# Nanobody changes against an ANTAR domain-containing protein

The target is an ANTAR domain-containing protein from Thiomonas.

Target sequence: MISRLEAAQRVIAMARLGRKPTRDAARQTLDMIDLAENQLKRHSGSGVFDLSAARAAAAVLALDHLPNEATCIGAVRVLGWTISQLRENDPA

Starting nanobody: QVQLQESGGGLVQPGGSLRLSCAASGTTFSRYSQGWYRQAPGKERELVASIFKSGKTFYAESVEGRFTISRDNVKNTLYLQMNSLKPEDTAMYYCRDYRYNSWGQGTQVTVSS

Folding the sequences together gives this model.
């Protein structure tokens, strides 16, 4: 799960810099975010982790556009927090 | 077994302040991260603020600059100082320890003019 979130964060961080992913990478990014959120809901329950900002950025990428800077910053910020929480508190 | 008890909620006018507390037993707050969440009627529970083991903090954009999370590791207690309260802050507030999948009962904050 952590590695999927890190991969998604890298794609969106590069998008902030104007580097558009391939169509396959954009779709994979959206899929990884969706899978991670579903897994987080099963493990921790609803409302503990919210990846909607990250999903919004990835959805724009999946439409072959670059999200604006604020959208990318918000997505990277929420993914960073989620990754840090999982590393600090997840026993495996 | 982890037990969390929130307190400090109440009725306050817009622009007012409240300080929430969360007392814990069955866990050691200094070993893990904690957070404050809130749930307004008809809405999903949302993150308000969190604090890492290191003491580093994270805030929802809507409360940044107005709310301050803190932790007293000796008293094993989590705090949320809420300043410049708005009607939009009206919700039941919950604390959470991220190592254990547990919630408190919540404390109601009502901001009404």

Every structure and every verdict below is computed: the outcomes express how good an interface is predicted to be, and no experiment stands behind them.

## S54A with R96Q

The first variant changes two binder residues, S54 in CDR2 and R96 in CDR3, and underperforms the starting design in silico by a wide margin. The start therefore stays the baseline, meaning the best design so far. In the baseline, S54 only grazes the target's E88, while R96 lies against the target's V48. With A54 and Q96 in place, the model finds no placement it can trust, so there are no new contacts to compare. Glutamine is shorter than arginine and still polar, so it may cover V48 less well, but the pair can't be separated: either change, or both, could be at fault.

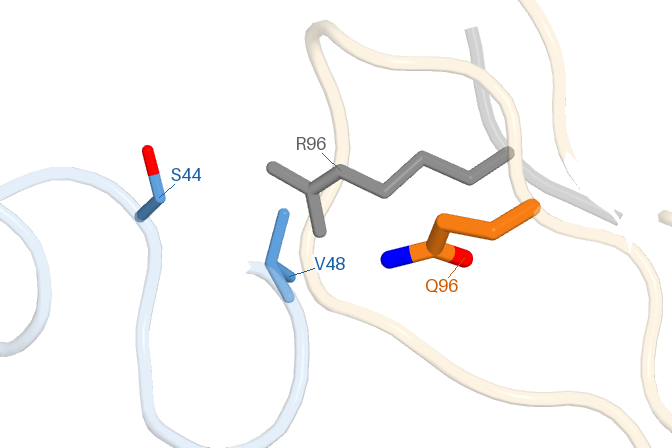
Close-up of R96Q, with the old side chain in gray, the new one in orange and target residues S44 and V48 in blue. The close-ups each come from a single predicted structure, whose polar contacts are dashed; some don't hold up in repeat predictions, and the text doesn't count them.

## Y98F

This single change in CDR3 is superior by the score, and F98 is carried forward into the new baseline. Y98 sits against the target's V48, W81 and Q85, and F98 touches the same three residues. The only thing removed is a hydroxyl, which had no recorded hydrogen bond to the target. A plausible reading is that a purely hydrophobic ring is more at home beside V48 and W81 than one carrying a polar group.

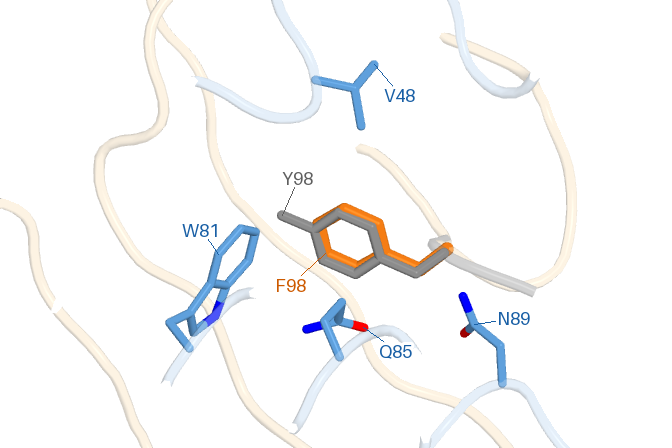
Close-up of Y98F with target residues V48, W81, Q85 and N89.

## Y32F with R96F

Changing Y32 in CDR1 and R96 in CDR3 together outperforms the baseline in silico, so both phenylalanines are kept. Y32 has no lasting contact with the target, and F32 gains just a light touch on the target's N89. At position 96, arginine and phenylalanine both rest on the target's V48. An uncharged aromatic ring probably suits that valine better than a charged side chain does, though the two changes arrive together and the gain can't be assigned to either one.

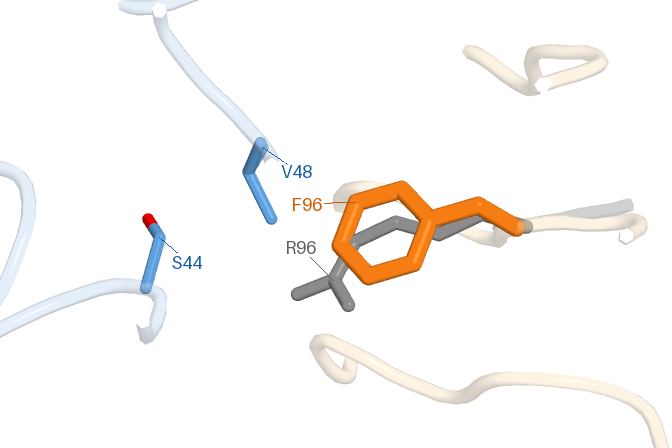
Close-up of R96F with target residues S44 and V48.

## S33Y

Putting a tyrosine at position 33 in CDR1 is predicted to destabilize the complex strongly, and the baseline is unchanged. S33 is a small residue with two jobs: its side chain hydrogen-bonds to the target's Q85, and its backbone hydrogen-bonds to N89. For Y33 the model offers no reliable placement, so the fate of those bonds can't be read. Because this change stands alone, the loss does belong to it. Tyrosine is far bulkier than serine, and there may simply not be room for it.

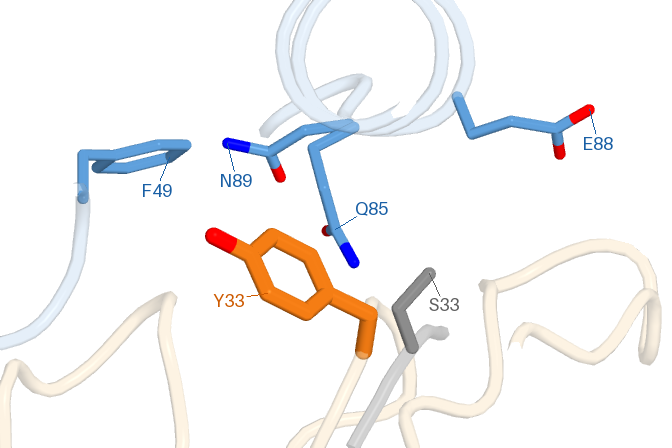
Close-up of S33Y with target residues F49, Q85, E88 and N89.

## F52W with K53Y

This CDR2 pair is far inferior by the score, and the baseline stands. The contacts don't explain why. F52 lies across the target's W81, S84, Q85 and E88; W52 touches all four and even adds a hydrogen bond to E88. K53 contacts E88 and bonds to it through its backbone, and Y53 does the same. Both new side chains are large aromatics, so crowding is possible, but nothing in the listed contacts confirms it.

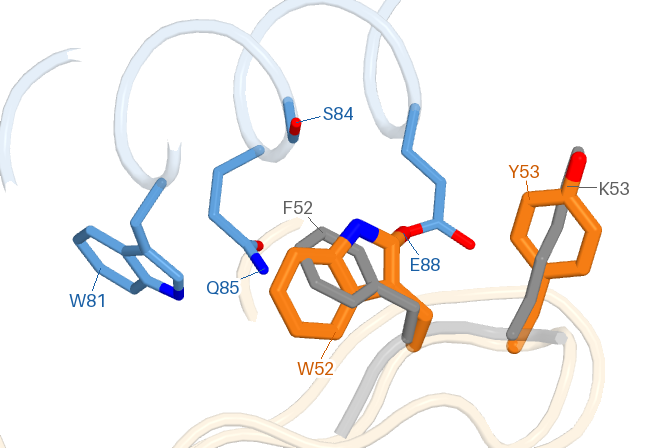
Close-up of F52W and K53Y with target residues W81, S84, Q85 and E88.

## S50D with F96M

With S50 in CDR2 and F96 in CDR3 both changed, the variant underperforms in silico, and neither change is kept. S50 hydrogen-bonds to the target's W81 and rests against it. D50 keeps both interactions and adds a hydrogen bond to Q85, while M96 still covers V48. The losses are elsewhere: the backbone bond from S33 to the target's N89, and the contact between F98 and the target's F49. One possible cost is the negative charge that aspartate brings up against the aromatic W81, although M96 could share the blame.

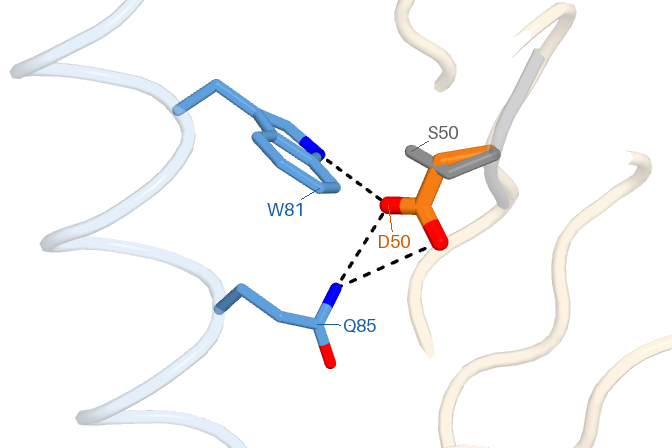
Close-up of S50D with target residues W81 and Q85.

## F58L with R99K

Here F58 in CDR2 and R99 in CDR3 change together, and the complex is predicted to be heavily destabilized; the baseline holds. F58 spans two target residues, R77 and W81. L58 keeps W81 but lets go of R77, and the salt bridge from the binder's E64 to that same R77 disappears too. K99 makes only slight contact with N89 and D90, much as R99 did with N89. Leucine is smaller than phenylalanine and has no ring, which may be why R77 is left uncovered.

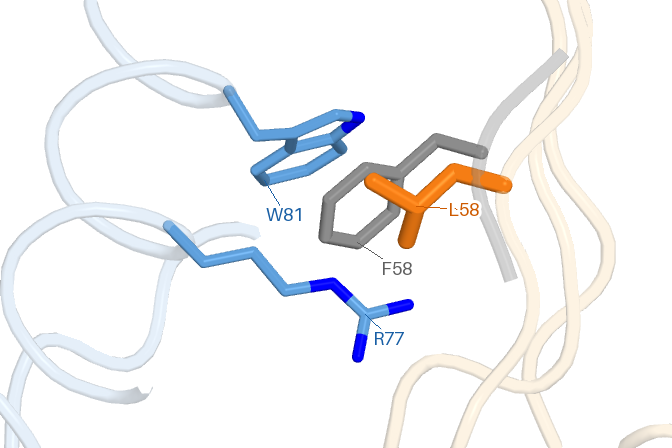
Close-up of F58L with target residues R77 and W81.

## F96R with F98Y

Restoring the starting residues at these two CDR3 positions gives a variant that is inferior by the score, so both phenylalanines remain in the baseline. R96 still lies on the target's V48 and gains a hydrogen bond to the backbone of S44. Y98 keeps V48, W81, Q85 and N89 but loses F49, and the binder's N101 no longer touches S44. The added hydrogen bond evidently doesn't make up the difference. This fits the idea that polar groups are a poorer match for this hydrophobic patch.

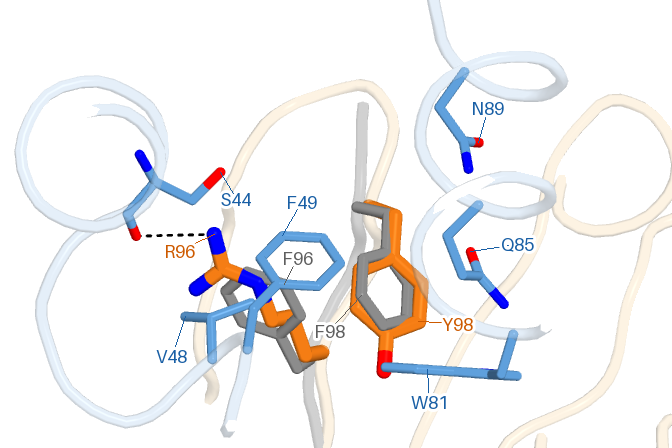
Close-up of F98Y and F96R with target residues S44, V48, F49, W81, Q85 and N89.

## F98L with R99Y

Two neighbors in CDR3 change, and the variant falls far short of the baseline in silico, which is retained. F98 reaches five target residues: V48, F49, W81, Q85 and N89. L98 holds on to only W81 and Q85. At position 99, arginine's light touch on N89 gives way to no lasting contact for tyrosine. The smaller, ringless leucine seems unable to fill the space of the phenylalanine, though R99Y may add to the damage.

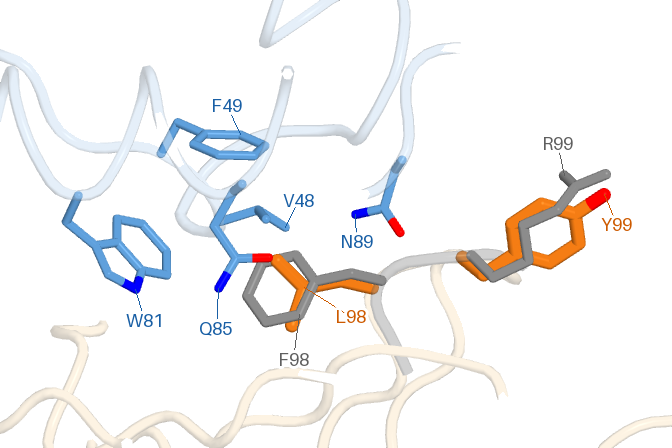
Close-up of F98L and R99Y with target residues V48, F49, W81, Q85 and N89.

## F52Y with F98L

Leucine at position 98 now comes with a tyrosine at position 52 in CDR2, and the result is again far inferior by the score. The baseline is kept. Y52 retains the target's W81, S84 and E88 but drops Q85, while L98 keeps V48, F49 and Q85 and loses W81 and N89. New interactions do form, including a salt bridge from the binder's R45 to the target's D50. Against that, S33 loses its backbone bond to N89, and N101 its bond to the backbone of H43. The likeliest weakness is reduced aromatic cover on W81, with the two changes sharing responsibility.

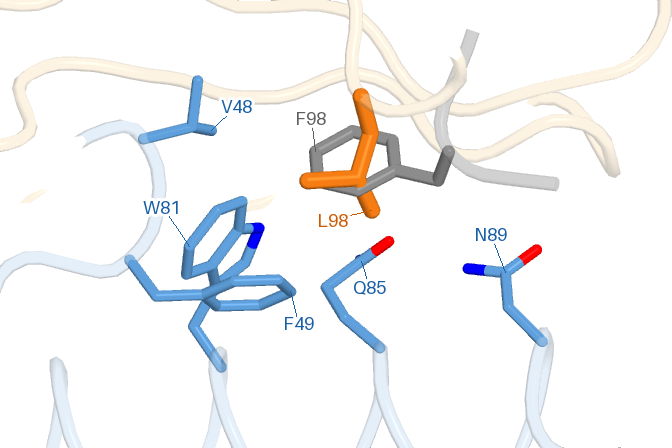
Close-up of F98L with target residues V48, F49, W81, Q85 and N89.

## K53S with Y100H

Changing K53 in CDR2 and Y100 in CDR3 is predicted to stabilize the complex, and both residues join the baseline. K53 rests on the target's E88 and bonds to it through its backbone. S53 keeps that backbone bond and adds one from its side chain, while S33 gains a backbone bond to E88 as well. Position 100 has no lasting target contact either before or after. The contacts therefore point toward the small, polar serine as the useful part, but no variant tests it alone.

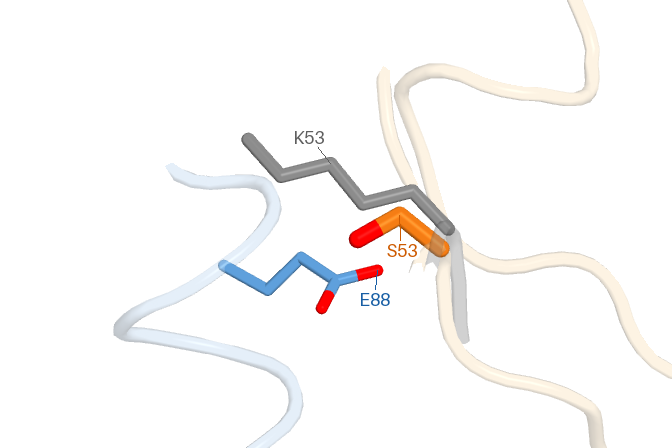
Close-up of K53S with target residue E88.

## F58G with R99K

Removing the side chain at position 58 while changing R99 again underperforms in silico, and the baseline stays put. F58 covers the target's R77 and W81; G58 has no lasting contact with anything. K99 trades R99's contact with P91 for contact with N89 and a hydrogen bond to its backbone. Two other bonds vanish, from S50 to Q85 and from the backbone of Y59 to R77. Glycine has no side chain to cover R77 or W81, which probably accounts for part of the loss.

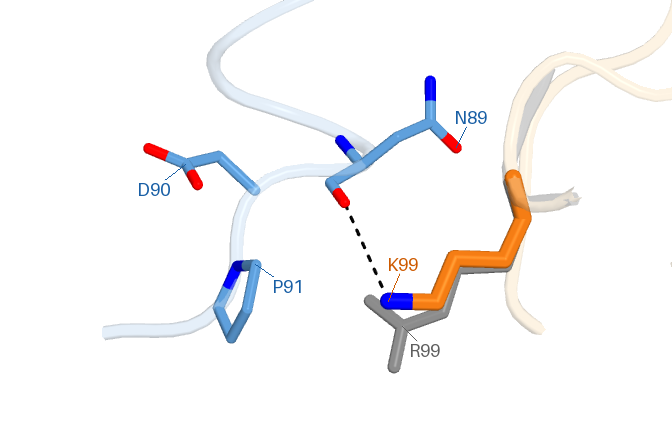
Close-up of R99K with target residues N89, D90 and P91.

## S33H

Histidine at position 33 in CDR1, changed on its own, is far inferior by the score, and S33 is retained. In the current baseline, the S33 side chain hydrogen-bonds to the target's Q85, E88 and N89, and its backbone bonds to E88 and N89. H33 keeps the side-chain bonds to Q85 and N89 and leans on Q85 and E88, but its bond to E88 and both backbone bonds are gone. F98 gains a backbone bond to N89 while its side chain loses contact there. As histidine is much larger than serine, it may keep the loop from sitting as close.

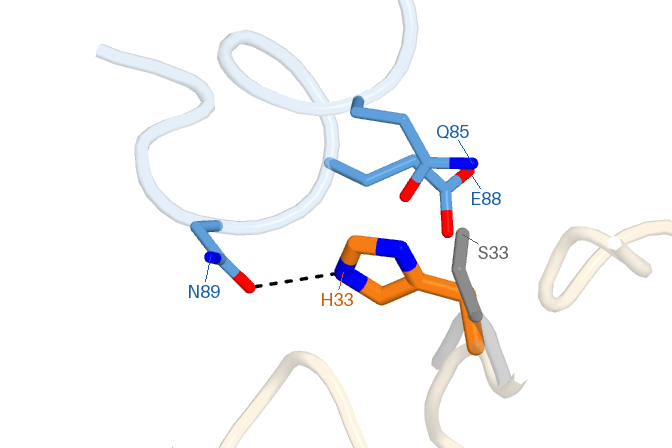
Close-up of S33H with target residues Q85, E88 and N89.

## F52V with S53K

This CDR2 pair is predicted to destabilize the complex by a large margin, so the baseline is unchanged. F52 touches the target's W81, S84, Q85 and E88, whereas V52 reaches only E88. K53 still contacts E88 but has neither of the hydrogen bonds S53 made, and S33 loses both its side-chain and backbone bonds to E88. Valine is probably too small to cover W81, and the lysine may contribute separately.

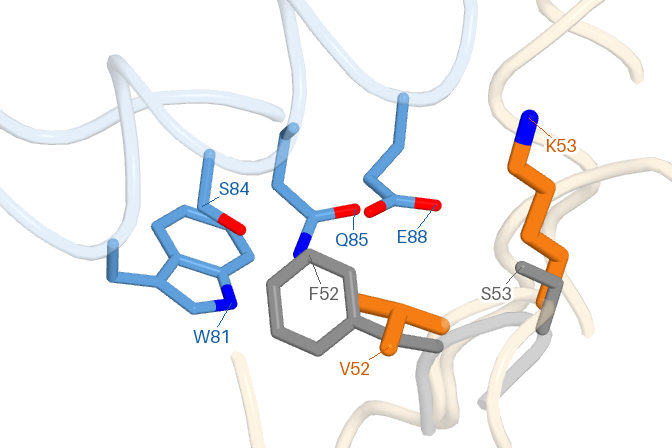
Close-up of F52V and S53K with target residues W81, S84, Q85 and E88.

## S50W with F52K

Swapping in a tryptophan at position 50 and a lysine at position 52, both in CDR2, leaves the variant far behind the baseline in silico, and neither is kept. S50 hydrogen-bonds to the target's W81 and Q85; W50 touches both but bonds to neither. K52 gains a salt bridge with E88 and a hydrogen bond to S84, yet gives up F52's contacts with W81 and Q85. F98 also loses W81. The favorable charge pairing with E88 apparently can't replace an aromatic ring on W81, though W50 may be just as costly.

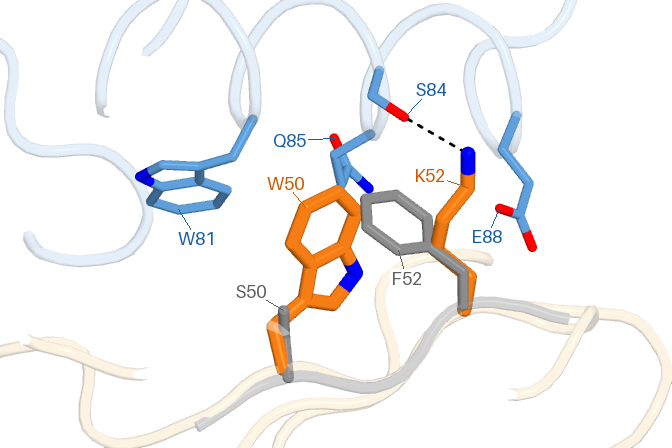
Close-up of F52K and S50W with target residues W81, S84, Q85 and E88.

## F58W with F98P

Changing F58 in CDR2 and F98 in CDR3 is heavily inferior by the score, and both phenylalanines stay. In the baseline, F58 covers the target's R77 and W81, and F98 covers V48, F49, W81, Q85 and N89. The model can't place this variant dependably, so its own contacts are unknown. Proline has no aromatic ring to offer at position 98, which may matter most, but W58 can't be cleared.

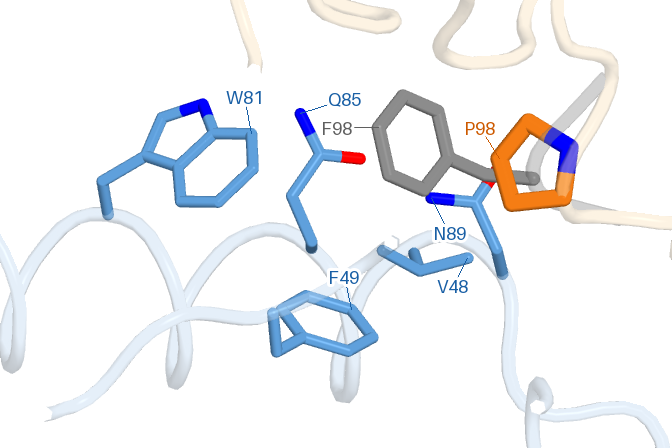
Close-up of F98P, laid onto the earlier design's pose, with target residues V48, F49, W81, Q85 and N89.

## F52L with F96R

One aromatic from CDR2 and one from CDR3 are replaced here, and the variant underperforms by a wide margin in silico. The baseline remains. L52 keeps the target's S84 and E88 but loses W81 and Q85. R96 still rests on V48. Also lost are S33's side-chain bond to E88, F98's contact with F49 and N101's bond to S44. Leucine lacks the ring that covered W81, a likely contributor alongside the charge returned to position 96.

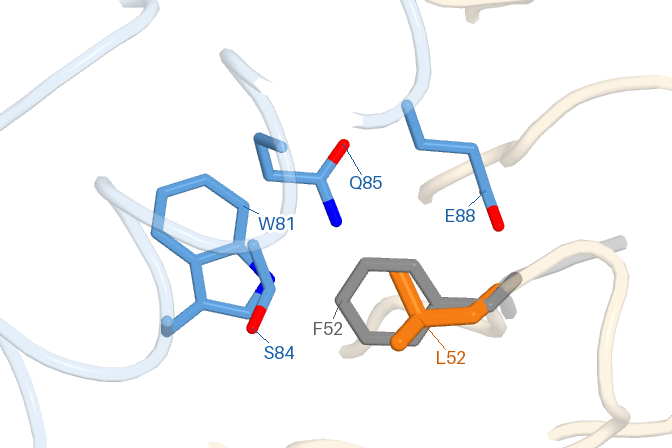
Close-up of F52L with target residues W81, S84, Q85 and E88.

## F96W with R99L

With two CDR3 positions changed, the complex is predicted to be strongly destabilized, and the baseline is kept. W96 contacts the target's V48 just as F96 does. L99 loses P91 and only brushes N89. Nearby, S50 drops its bond to Q85, and N101 loses all contact with S44. Tryptophan's extra bulk may disturb the neighboring residues, but R99L could equally be involved.

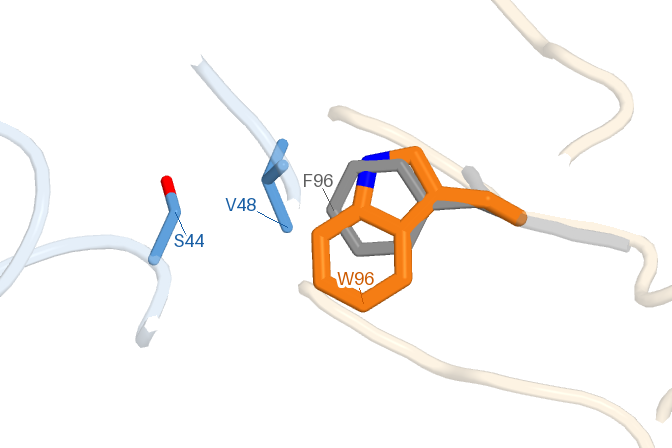
Close-up of F96W with target residues S44 and V48.

## The best design

The best design is the baseline after K53S with Y100H. It carries Y32F, K53S, R96F, Y98F and Y100H, and is predicted to be far superior to the starting nanobody.

Final nanobody: QVQLQESGGGLVQPGGSLRLSCAASGTTFSRFSQGWYRQAPGKERELVASIFSSGKTFYAESVEGRFTISRDNVKNTLYLQMNSLKPEDTAMYYCFDFRHNSWGQGTQVTVSS

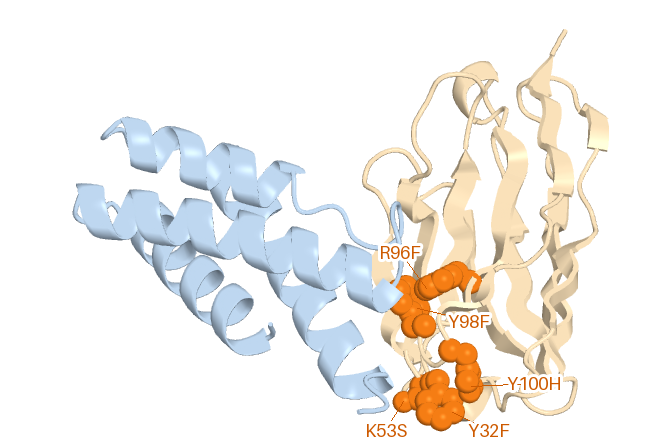
The whole final complex, with the target in pale blue, the binder in pale orange and the side chains that differ from the start as orange spheres.

## What this target wants from a binder

The predictions favor aromatic, hydrophobic cover over the target's W81 and V48, framed by small polar residues facing Q85, E88 and N89.

Position 98 favors phenylalanine. Changing tyrosine to phenylalanine there helps by itself, while the leucine and proline variants all fare badly, always with a partner change. Position 52 also favors phenylalanine, the only residue there that covers W81, Q85, S84 and E88 in the best design; tryptophan, tyrosine, valine, leucine and lysine all appear in losing pairs. Phenylalanine at 58 covers R77 and W81, and leucine, glycine and tryptophan do worse in combination. At 96, phenylalanine on V48 looks better than arginine, methionine or tryptophan, again only from paired changes.

Position 33 gives the clearest warning: keep the serine. Tyrosine and histidine each fail there as single changes. Serine is also the best choice seen at 50 and 53, where it hydrogen-bonds to W81 and Q85 and to E88 respectively, though partner changes leave some doubt. R99 is best left alone on present evidence, since lysine, tyrosine and leucine all sit in losing variants.

What to avoid, then, is bulk at position 33, loss of the aromatic ring at 52, 58 or 98, and trading cover on W81 for a salt bridge to E88. Contact lists have limits too: F52W with K53Y keeps every listed contact and still scores far worse.